The target is the LexA repressor from Eubacteriales, a protein that keeps the bacterial DNA damage response switched off until it is needed. The site was a patch of loops and adjoining strands, offering an exposed tryptophan, several acidic and hydrophobic side chains, and backbone groups available for hydrogen bonding. The binder was a nanobody (VHH). All structures and binding outcomes described here were predicted by computer, not measured.

Target sequence: MSELLNDKQKRVLDFLRRRSQSGIPPTVREICRETGIKSTSSVHAVLLKLNQMGYISKDDKASRSIRLEGAVTAESVPVLGVVTAGIPILAVENIEEYIPVEMSLARDKELFALRVRGDSMIDAAILDGDYVICEQTEWVRSGEIVVALMEDEATVKRYVNRDGVIALMPENDAYEPIYPESLQILGRVVALYRKM

Starting nanobody: EVQLVESGGGLVKPGGSLRLSCAASGFTISSKPTAWFRQAPGKEREFVSAISRSGSTHYADSVKGRFTISRDNAKNSLYLQMNSLRAEDTAVYYCAADTNTGGADPDEANFGYWGQGTLVTVSS

Computed backbone of the complex, before any changes:
Amino acid sequence: MSELLNDKQKRVLDFLRRRSQSGIPPTVREICRETGIKSTSSVHAVLLKLNQMGYISKDDKASRSIRLEGAVTAESVPVLGVVTAGIPILAVENIEEYIPVEMSLARDKELFALRVRGDSMIDAAILDGDYVICEQTEWVRSGEIVVALMEDEATVKRYVNRDGVIALMPENDAYEPIYPESLQILGRVVALYRKM
Amino acid sequence: EVQLVESGGGLVKPGGSLRLSCAASGFTISSKPTAWFRQAPGKEREFVSAISRSGSTHYADSVKGRFTISRDNAKNSLYLQMNSLRAEDTAVYYCAADTNTGGADPDEANFGYWGQGTLVTVSS
């Protein structure tokens, strides 16, 4: 790192440093827009030089994004507000915030988070205000804690299947099991995130 | 009436490949979760692979990376591409369709429609 950066290289590196705080990797077109470099080929050349100088690396596994050398590697998991039928679950308008998770949890998975409202899962130690970190999947097993879409509302319950009879089980004796006529599984809970 | 008819079974050497087909009638193949199950002699029927209404796939650990489930909506058919076959893959393979539209669990109890099966033998 003994070479001096030129103006274009400084502008790109400064943008990458600012953007790294959000945990969302930038696209080449975003870099063009935010740095004022008009040509994508110029941005590619700058990124190649920054990589050669050791300021950045590429991570093909994590969505082919650019990463700063020396940064703690984390995946930003979107926290979803309203989940609406017919709209992709990870649409930008659904995302309220992001929380960081360890890359090993995110490996080979698409993750999202929901804020828990209410106390129906307290016997599974899932409390009001917790964030459930979920793997996006339609395939679950009996006994897993899942996120299901019911009447355009997401709910967190234990999925139980007894000989083809499906129930969404609360983890609180004050609540009754739900026997849905139709069920859309959005994901399964793989972790909790709790701010104290 | 819902019917499922499997074909494509046969004798194959270890390391070989086979493609199973399942022709569906009486329903649109994409309107229900559909799956492959298999039963080896003297054993309980076991899950192999499933595909959801939206096209999401799932595999038993024993076949993951070797088998591929797919469907063709124009032909109303389900397929299982089986590669790198092993002696323990020898079984009668069944095509099945989910009777419980709310389930996303590959439990055999969710599947009320079954084909008659096609035999796959893997032997040197």
């Amino acid at each position: 790192m003994s070479e001096l950066l030129n103006d274009k290289q400084k502008r790109v590196l400064d943008f990458l440093r600012r953007r790294s705080q959000s945990g969302i990797p930038p696209t080449v077109r975003e870099i063009c827009r935010e740095t004022g470099i008009k040509s994508t080929s110029s941005v590619h050349a700058v990124l190649l030089k920054l990589n050669q100088m050791g300021y950045i690396s590429k991570d093909d596994k994590a969505s082919r994004s650019i990463r700063l050398e020396g940064a703690v590697t984390a995946e930003s998991v979107p926290v979803l507000g309203v989940v609406t039928a017919g709209i992709p679950i990870l649409a930008v308008e659904n995302i309220e915030e992001y929380i960081p998770v360890e890359m090993s949890l995110a490996r080979d998975k698409e993750l999202f988070a929901l804020r828990v409202r209410g106390d129906s899962m307290i016997d599974a130690a899932i409390l009001d205000g917790d964030y459930v970190i979920c793997e996006q999947t339609e395939w679950v097993r009996s006994g897993e804690i899942v996120v299901a879409l019911m009447e355009d509302e997401a709910t967190v319950k234990r999925y139980v299947n007894r000989d083809g009879v499906i129930a969404l089980m609360p983890e609180n004796d004050a609540y009754e099991p739900i026997y849905p006529e139709s069920l859309q599984i959005l994901g399964r809970v793989v972790a909790l995130y709790r701010k104290m | 009436e819902v019917q499922l008819v499997e074909s494509g079974g046969g004798l194959v050497k270890p390391g070989g490949s086979l493609r199973l087909s399942c022709a569906a009638s009486g329903f649109t193949i994409s309107s229900k979760p559909t799956a492959w199950f298999r039963q080896a002699p003297g054993k309980e029927r076991e899950f192999v692979s499933a595909i959801s209404r939206s096209g999401s796939t799932h595999y038993a650990d024993s076949v993951k990376g070797r088998f591929t489930i797919s469907r063709d909506n124009a032909k109303n058919s389900l397929y299982l591409q089986m590669n790198s076959l092993r002696a323990e893959d020898t079984a009668v393979y069944y095509c099945a369709a989910d009777t419980n539209t709310g389930g996303a669990d590959p439990d055999e109890a969710n599947f009320g429609y079954w084909g008659q099966g096609t035999l796959v033998t893997v032997s040197s």

Residues are numbered sequentially along each chain, not by an antibody scheme. At the start, the nanobody's CDR2 loop gathered around target E138 and W139, while CDR3 reached target V140, Y159, N161, D163 and G164. Each mutant was built on and compared with the reference, the best design up to that point, and its edits were kept only if it became the new reference.

## Mutant 1: T57P/T101P

Two binder threonines became prolines: T57 in CDR2, which grazed target W139, and T101 in CDR3, which only brushed target E181 and L183. Predicted binding was improved, and this mutant became the reference. P57 remained peripheral, whereas P101 rested against E181. Proline restricts the backbone and may have steadied either loop, though the two contributions could not be separated.

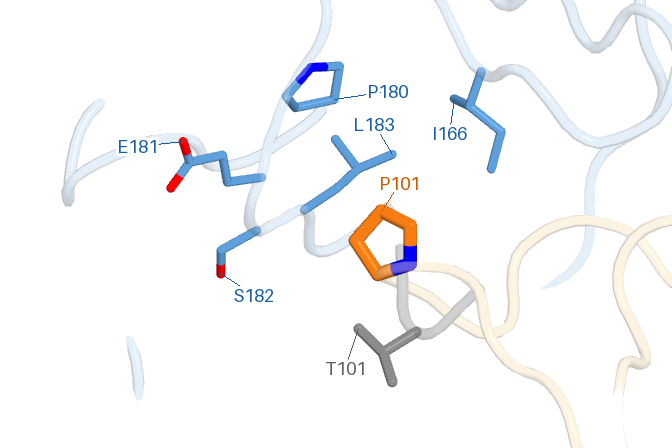
T101P near target E181, S182 and L183, with the old side chain gray, the new one orange and target residues blue. These views use one predicted model apiece and draw its polar contacts as dashes; only those that persist from model to model count as bonds in the text.

## Mutant 2: A104I/N110Q

In CDR3, A104 had paired its backbone with that of target V140 and touched I185, while N110 had hydrogen-bonded to target N161. With both enlarged, predicted affinity fell sharply. No reliable pose emerged. A branched isoleucine may have disturbed the backbone pairing, or the longer glutamine may have overshot its partner.

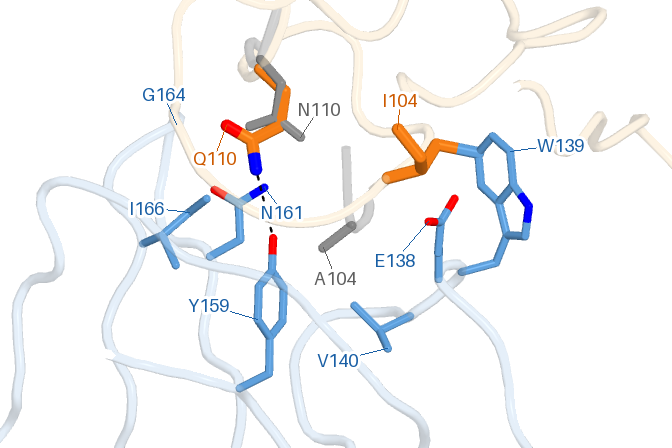
A104I/N110Q with target V140, Y159 and N161.

## Mutant 3: S54G/H58R

These CDR2 edits removed the S54 hydroxyl, which bonded to target E138, and replaced the H58 ring, which lay against target W139. The mutant came out far behind in the prediction and could not be placed with confidence. Losing a hydrogen bond while loosening the loop with glycine was one plausible cause, but the long, charged arginine may also have contributed.

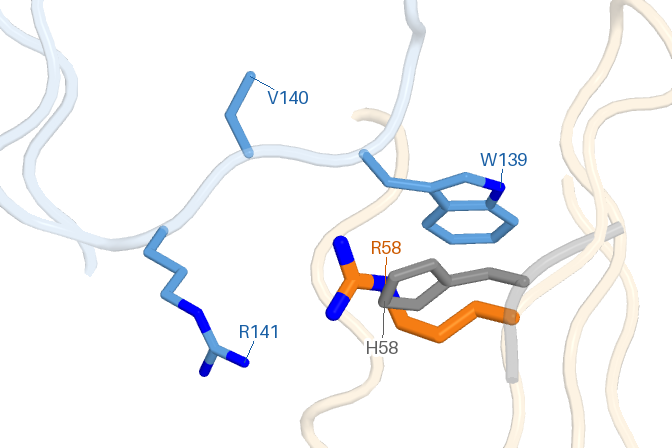
H58R beside target W139, V140 and R141.

## Mutant 4: S52F/S56L

Hydrophobic residues replaced two CDR2 serines. S52 had bonded to target E138 and touched W139, and S56 had shared a backbone hydrogen bond with W139. Predicted binding was reduced. The pose was too uncertain to reveal new contacts, though two larger, nonpolar side chains may have been a poor match for this partly charged surface.

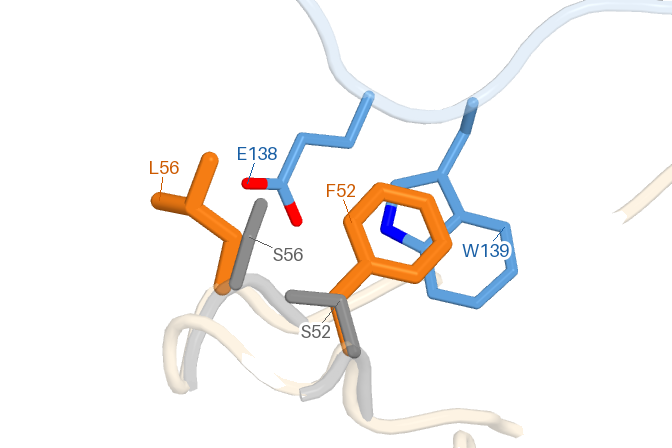
S52F/S56L overlaid on the reference pose, next to target E138 and W139.

## Mutant 5: G102A

This edit added a methyl group to G102 in CDR3, which had scarcely reached target L183. Predicted affinity rose sharply, and the mutant took over as the reference. A102 nestled against target I166, P180 and S182, and binder A104 gained a backbone hydrogen bond to Y159, although N100 and P101 lost their packing with target I166 and E181, respectively. The methyl probably filled a small hollow while making the loop less flexible.

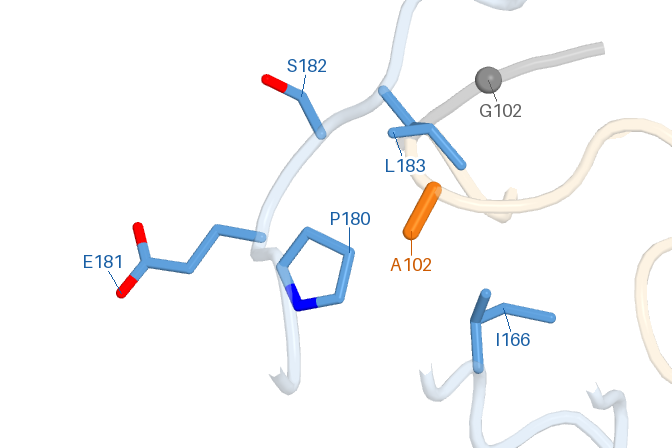
G102A among target I166, P180, S182 and L183.

## Mutant 6: S56L/N100S

Leucine replaced S56, with its backbone hydrogen bond to target W139, and serine replaced N100 in CDR3, which bonded to the backbone of target G164. The pair was predicted to diminish binding greatly. L56 kept its bond and added contact with E138 and W139, but S100 merely skimmed target I166, and binder A102 left I166 and P180. Serine was perhaps too short to anchor CDR3, although a cost from leucine could not be excluded.

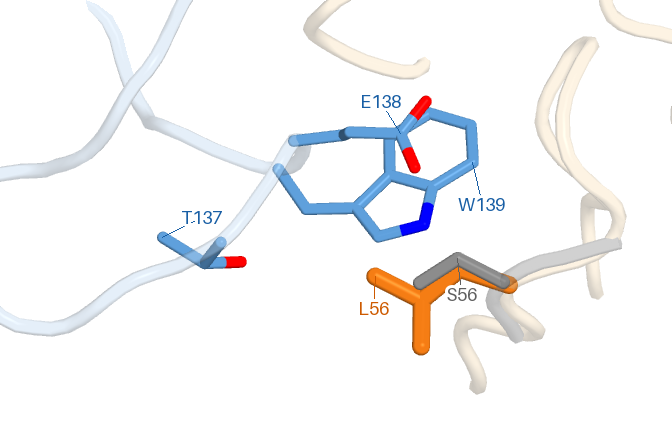
S56L alongside target T137, E138 and W139.

## Mutant 7: G103A/P106V

Both CDR3 residues had made only glancing contact, G103 with target Y159 and I166, and P106 with target V140. This mutant came out ahead in the prediction and became the reference. A103 now pressed against I166, and V106 against target W139. Either or both may have helped by covering hydrophobic surface with a modest side chain.

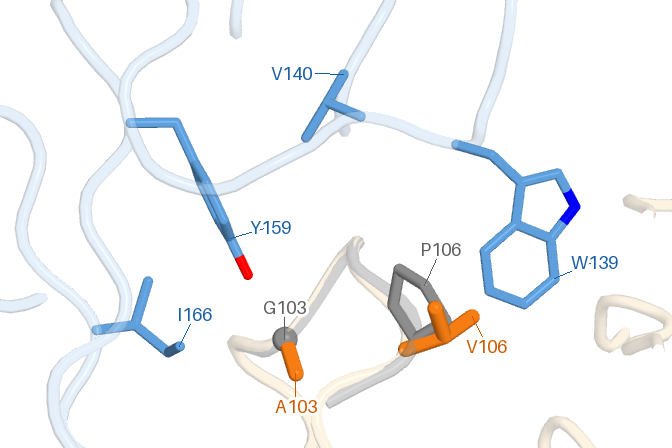
G103A/P106V with target W139, V140, Y159 and I166.

## Mutant 8: P57V

Valine replaced P57, on the fringe of CDR2's contact with target W139. Predicted binding was essentially unchanged, so proline stayed. V57 was just as peripheral, although neighbouring S56 picked up contact with target E138. The proline ring therefore seemed dispensable here.

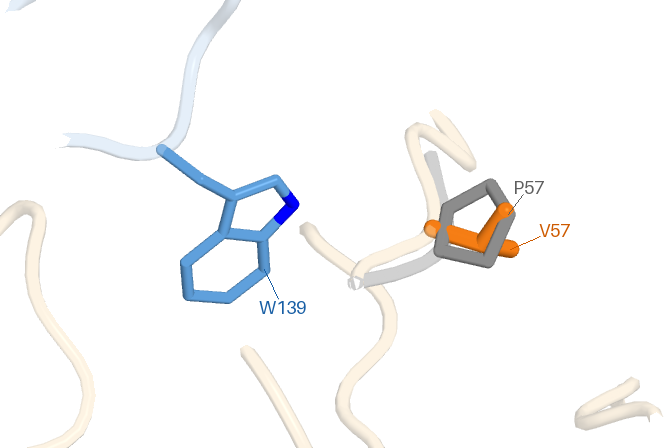
P57V near target W139.

## Mutant 9: H58V/A104K

H58 had leaned on target W139, while A104 had made backbone hydrogen bonds to target V140 and Y159 and touched Y159 and I185. Predicted affinity held about level, and the reference stood. V58 still met W139. K104 preserved the alanine's contacts and also reached target L183, bonding to its backbone. Position 104 apparently had room for a long, flexible side chain, but the extra contacts brought this pair no net benefit.

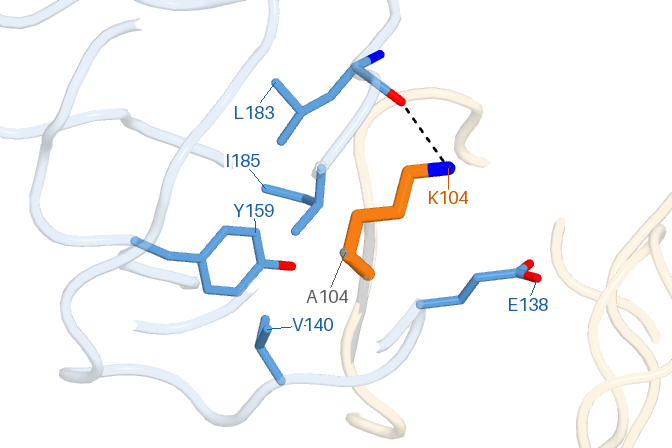
A104K among target V140, Y159, L183 and I185.

## Mutant 10: S54D/D105S

An aspartate replaced S54, the hydrogen-bond partner of target E138, and a serine replaced D105 in CDR3, which bonded to and lay against target Y159 and N161. Predicted binding was severely reduced, with no dependable pose. D54 would be expected to repel E138, and S105 was probably too short to bridge both partners, so either edit could have been responsible.

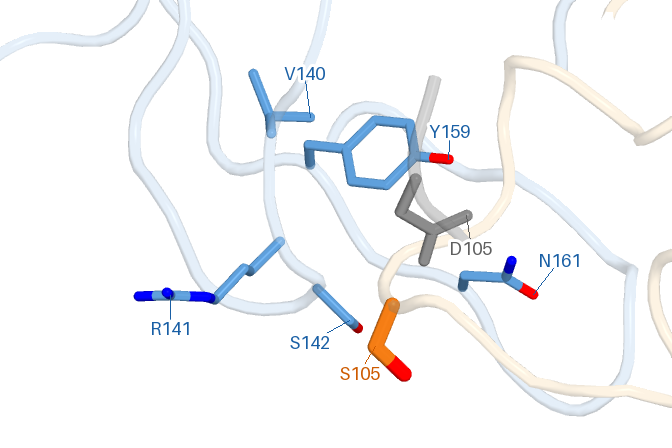
D105S superimposed on the reference pose, with target S142, Y159 and N161.

## Mutant 11: S52H

Histidine was tried in place of S52, which bonded to target E138 and contacted W139. The mutant roughly tied with the reference in the prediction and was not kept. H52 lay against both target residues without the hydrogen bond. The added packing may have compensated, or the bond may have mattered little.

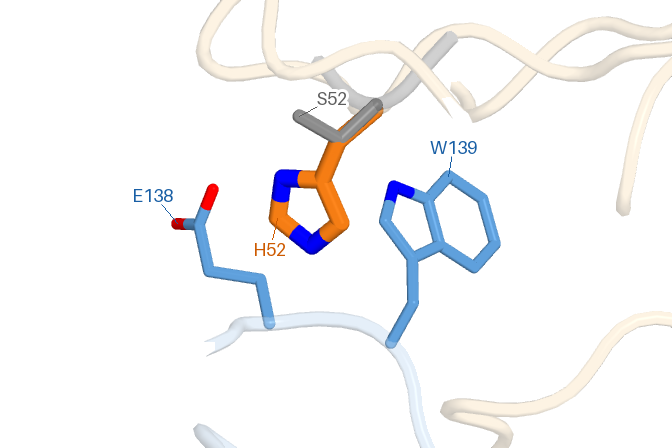
S52H beside target E138 and W139.

## Mutant 12: A103V

A103, whose methyl group sat against target I166, was enlarged to valine. Predicted affinity fell steeply. V103 touched target Y159 and L183 as well as I166, and binder A104 gained contact with E138 and W139. However, binder N100 lost its bond to G164, and P101 lost both its contact with S182 and its backbone pairing with L183. The branched side chain seemingly wedged that stretch of CDR3 away from the target.

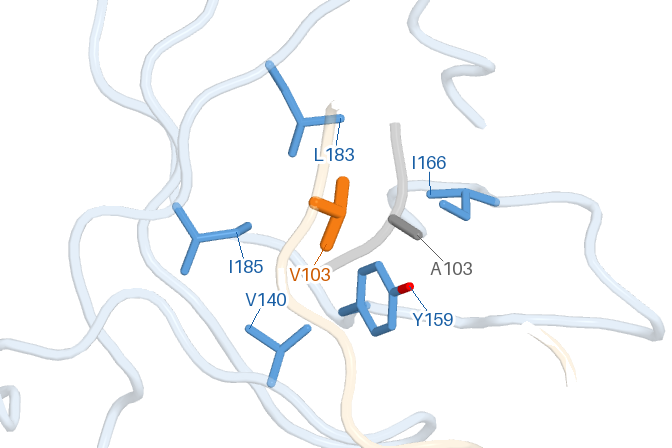
A103V among target Y159, I166 and L183.

## Mutant 13: S52T/P57R

In CDR2, threonine replaced S52, a partner of target E138 and W139, and arginine replaced P57, which hardly met W139. Together they were predicted to diminish binding substantially. T52 retained the serine's contacts, while R57 found no stable partner. Binder P33 gained contact with W139, but backbone hydrogen bonds from S56 to W139 and from D105 to target Y159 disappeared. Either edit may have shifted how the loops sat.

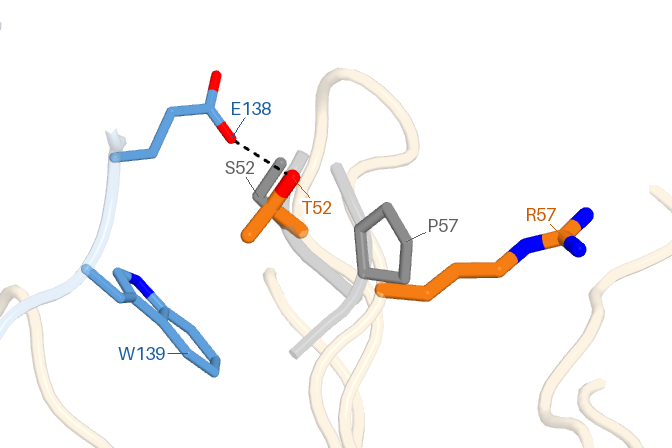
S52T/P57R with target E138 and W139.

## Mutant 14: H58E/A102T

H58 had rested on target W139, and A102 had fitted against target I166, P180 and S182. With glutamate and threonine in their places, the mutant came out behind in the prediction. E58 still contacted W139. T102 kept I166 but traded P180 and S182 for E181, and binder P101 also lost S182. Threonine may have been too large for the hollow, or the added negative charge unwelcome at an acidic site.

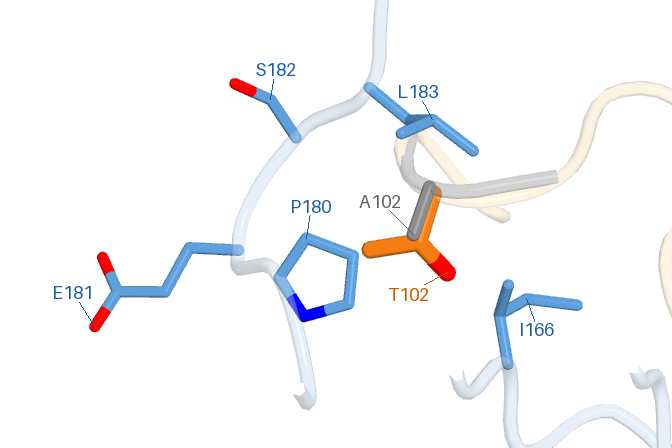
A102T near target I166, P180, E181 and S182.

## Mutant 15: D105E/N110L

These edits altered both CDR3 partners of target N161: D105, which also bonded to Y159, and N110. Predicted binding was greatly reduced. E105 kept a bond to N161 and reached the backbone of target S142, but no longer bonded to Y159. L110 settled against target G164, while binder D107 gained a bond to N161 and A109 left target D163. The rearranged polar network was presumably a poorer fit.

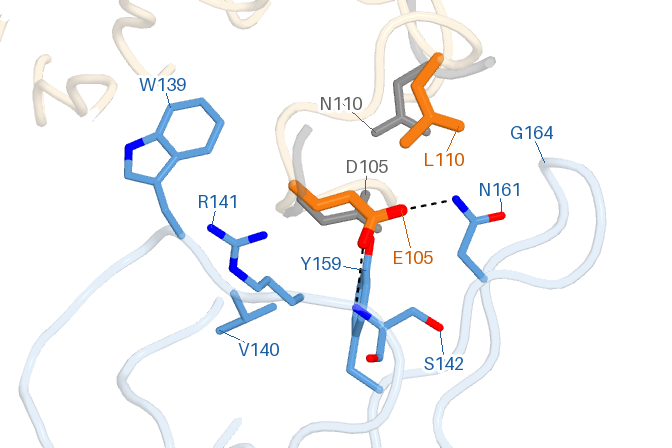
D105E/N110L with target S142, Y159, N161 and G164.

## Mutant 16: P33F/D105I

Phenylalanine replaced P33 in CDR1, which lightly touched target W139, and isoleucine replaced D105, bonded to target Y159 and N161. A large fall in predicted affinity followed, and no trustworthy pose was found. The isoleucine side chain's inability to form hydrogen bonds offered one explanation, and crowding by phenylalanine another.

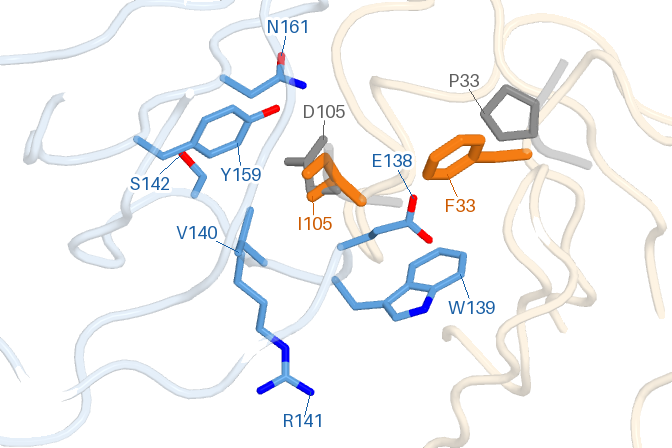
P33F/D105I laid over the reference pose, with target W139, Y159 and N161.

## Mutant 17: P101W/N110S

P101 had contacted target S182 and paired its backbone with that of L183, and N110 had bonded to target N161. Enlarging the first and shortening the second left the mutant far behind in the prediction. Its placement was uncertain, but tryptophan may have disrupted the backbone pairing, or serine may have fallen short of N161.

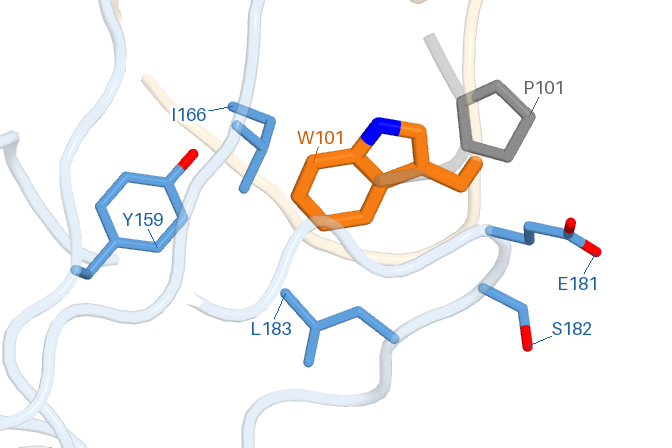
P101W near target E181, S182 and L183.

## The final design and what the target favored

The best design was mutant 7, which carried T57P/T101P/G102A/G103A/P106V. Its modelled interface was confident, and its predicted binding was greatly improved over the start.

Final nanobody: EVQLVESGGGLVKPGGSLRLSCAASGFTISSKPTAWFRQAPGKEREFVSAISRSGSPHYADSVKGRFTISRDNAKNSLYLQMNSLRAEDTAVYYCAADTNPAAADVDEANFGYWGQGTLVTVSS

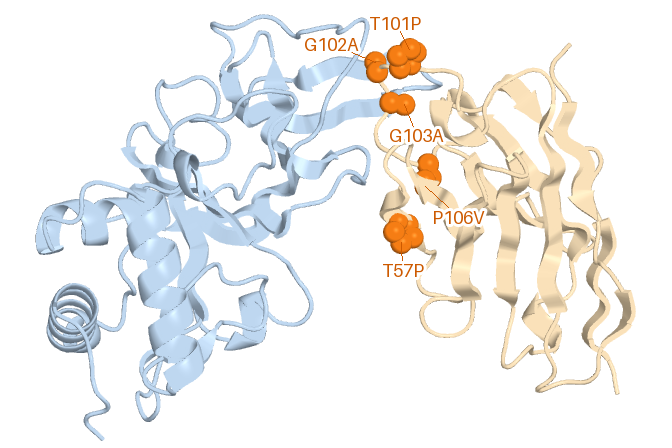
The final complex, with the target pale blue, the binder pale orange and side chains that differ from the start as orange spheres.

The predictions favored a CDR3 lying close against the target. Alanine at binder position 102, facing target I166, P180 and S182, gave the clearest gain, and alanine also suited 103, where valine was costly. On either side, P101 and A104 paired their backbones with target L183 and V140. Short polar side chains appeared to anchor the loop: N100 to target G164, D105 to Y159 and N161, and N110 to N161. Every mutant altering one of these three had much lower predicted affinity, though each also carried a second edit.

Around target W139, the favored arrangement combined packing from binder A50, S52, H58 and V106 with a backbone hydrogen bond from S56, while S52 and S54 offered hydroxyls to target E138. Histidine at 52, valine at 57 and the H58V/A104K pair were tolerated. The predictions argued against branching at 103 and, less directly, against bulk at 101 or 102, leucine at 56, and giving up S54 or the polar anchors. Overall, they favored small side chains that filled gaps while leaving the surrounding hydrogen bonds intact.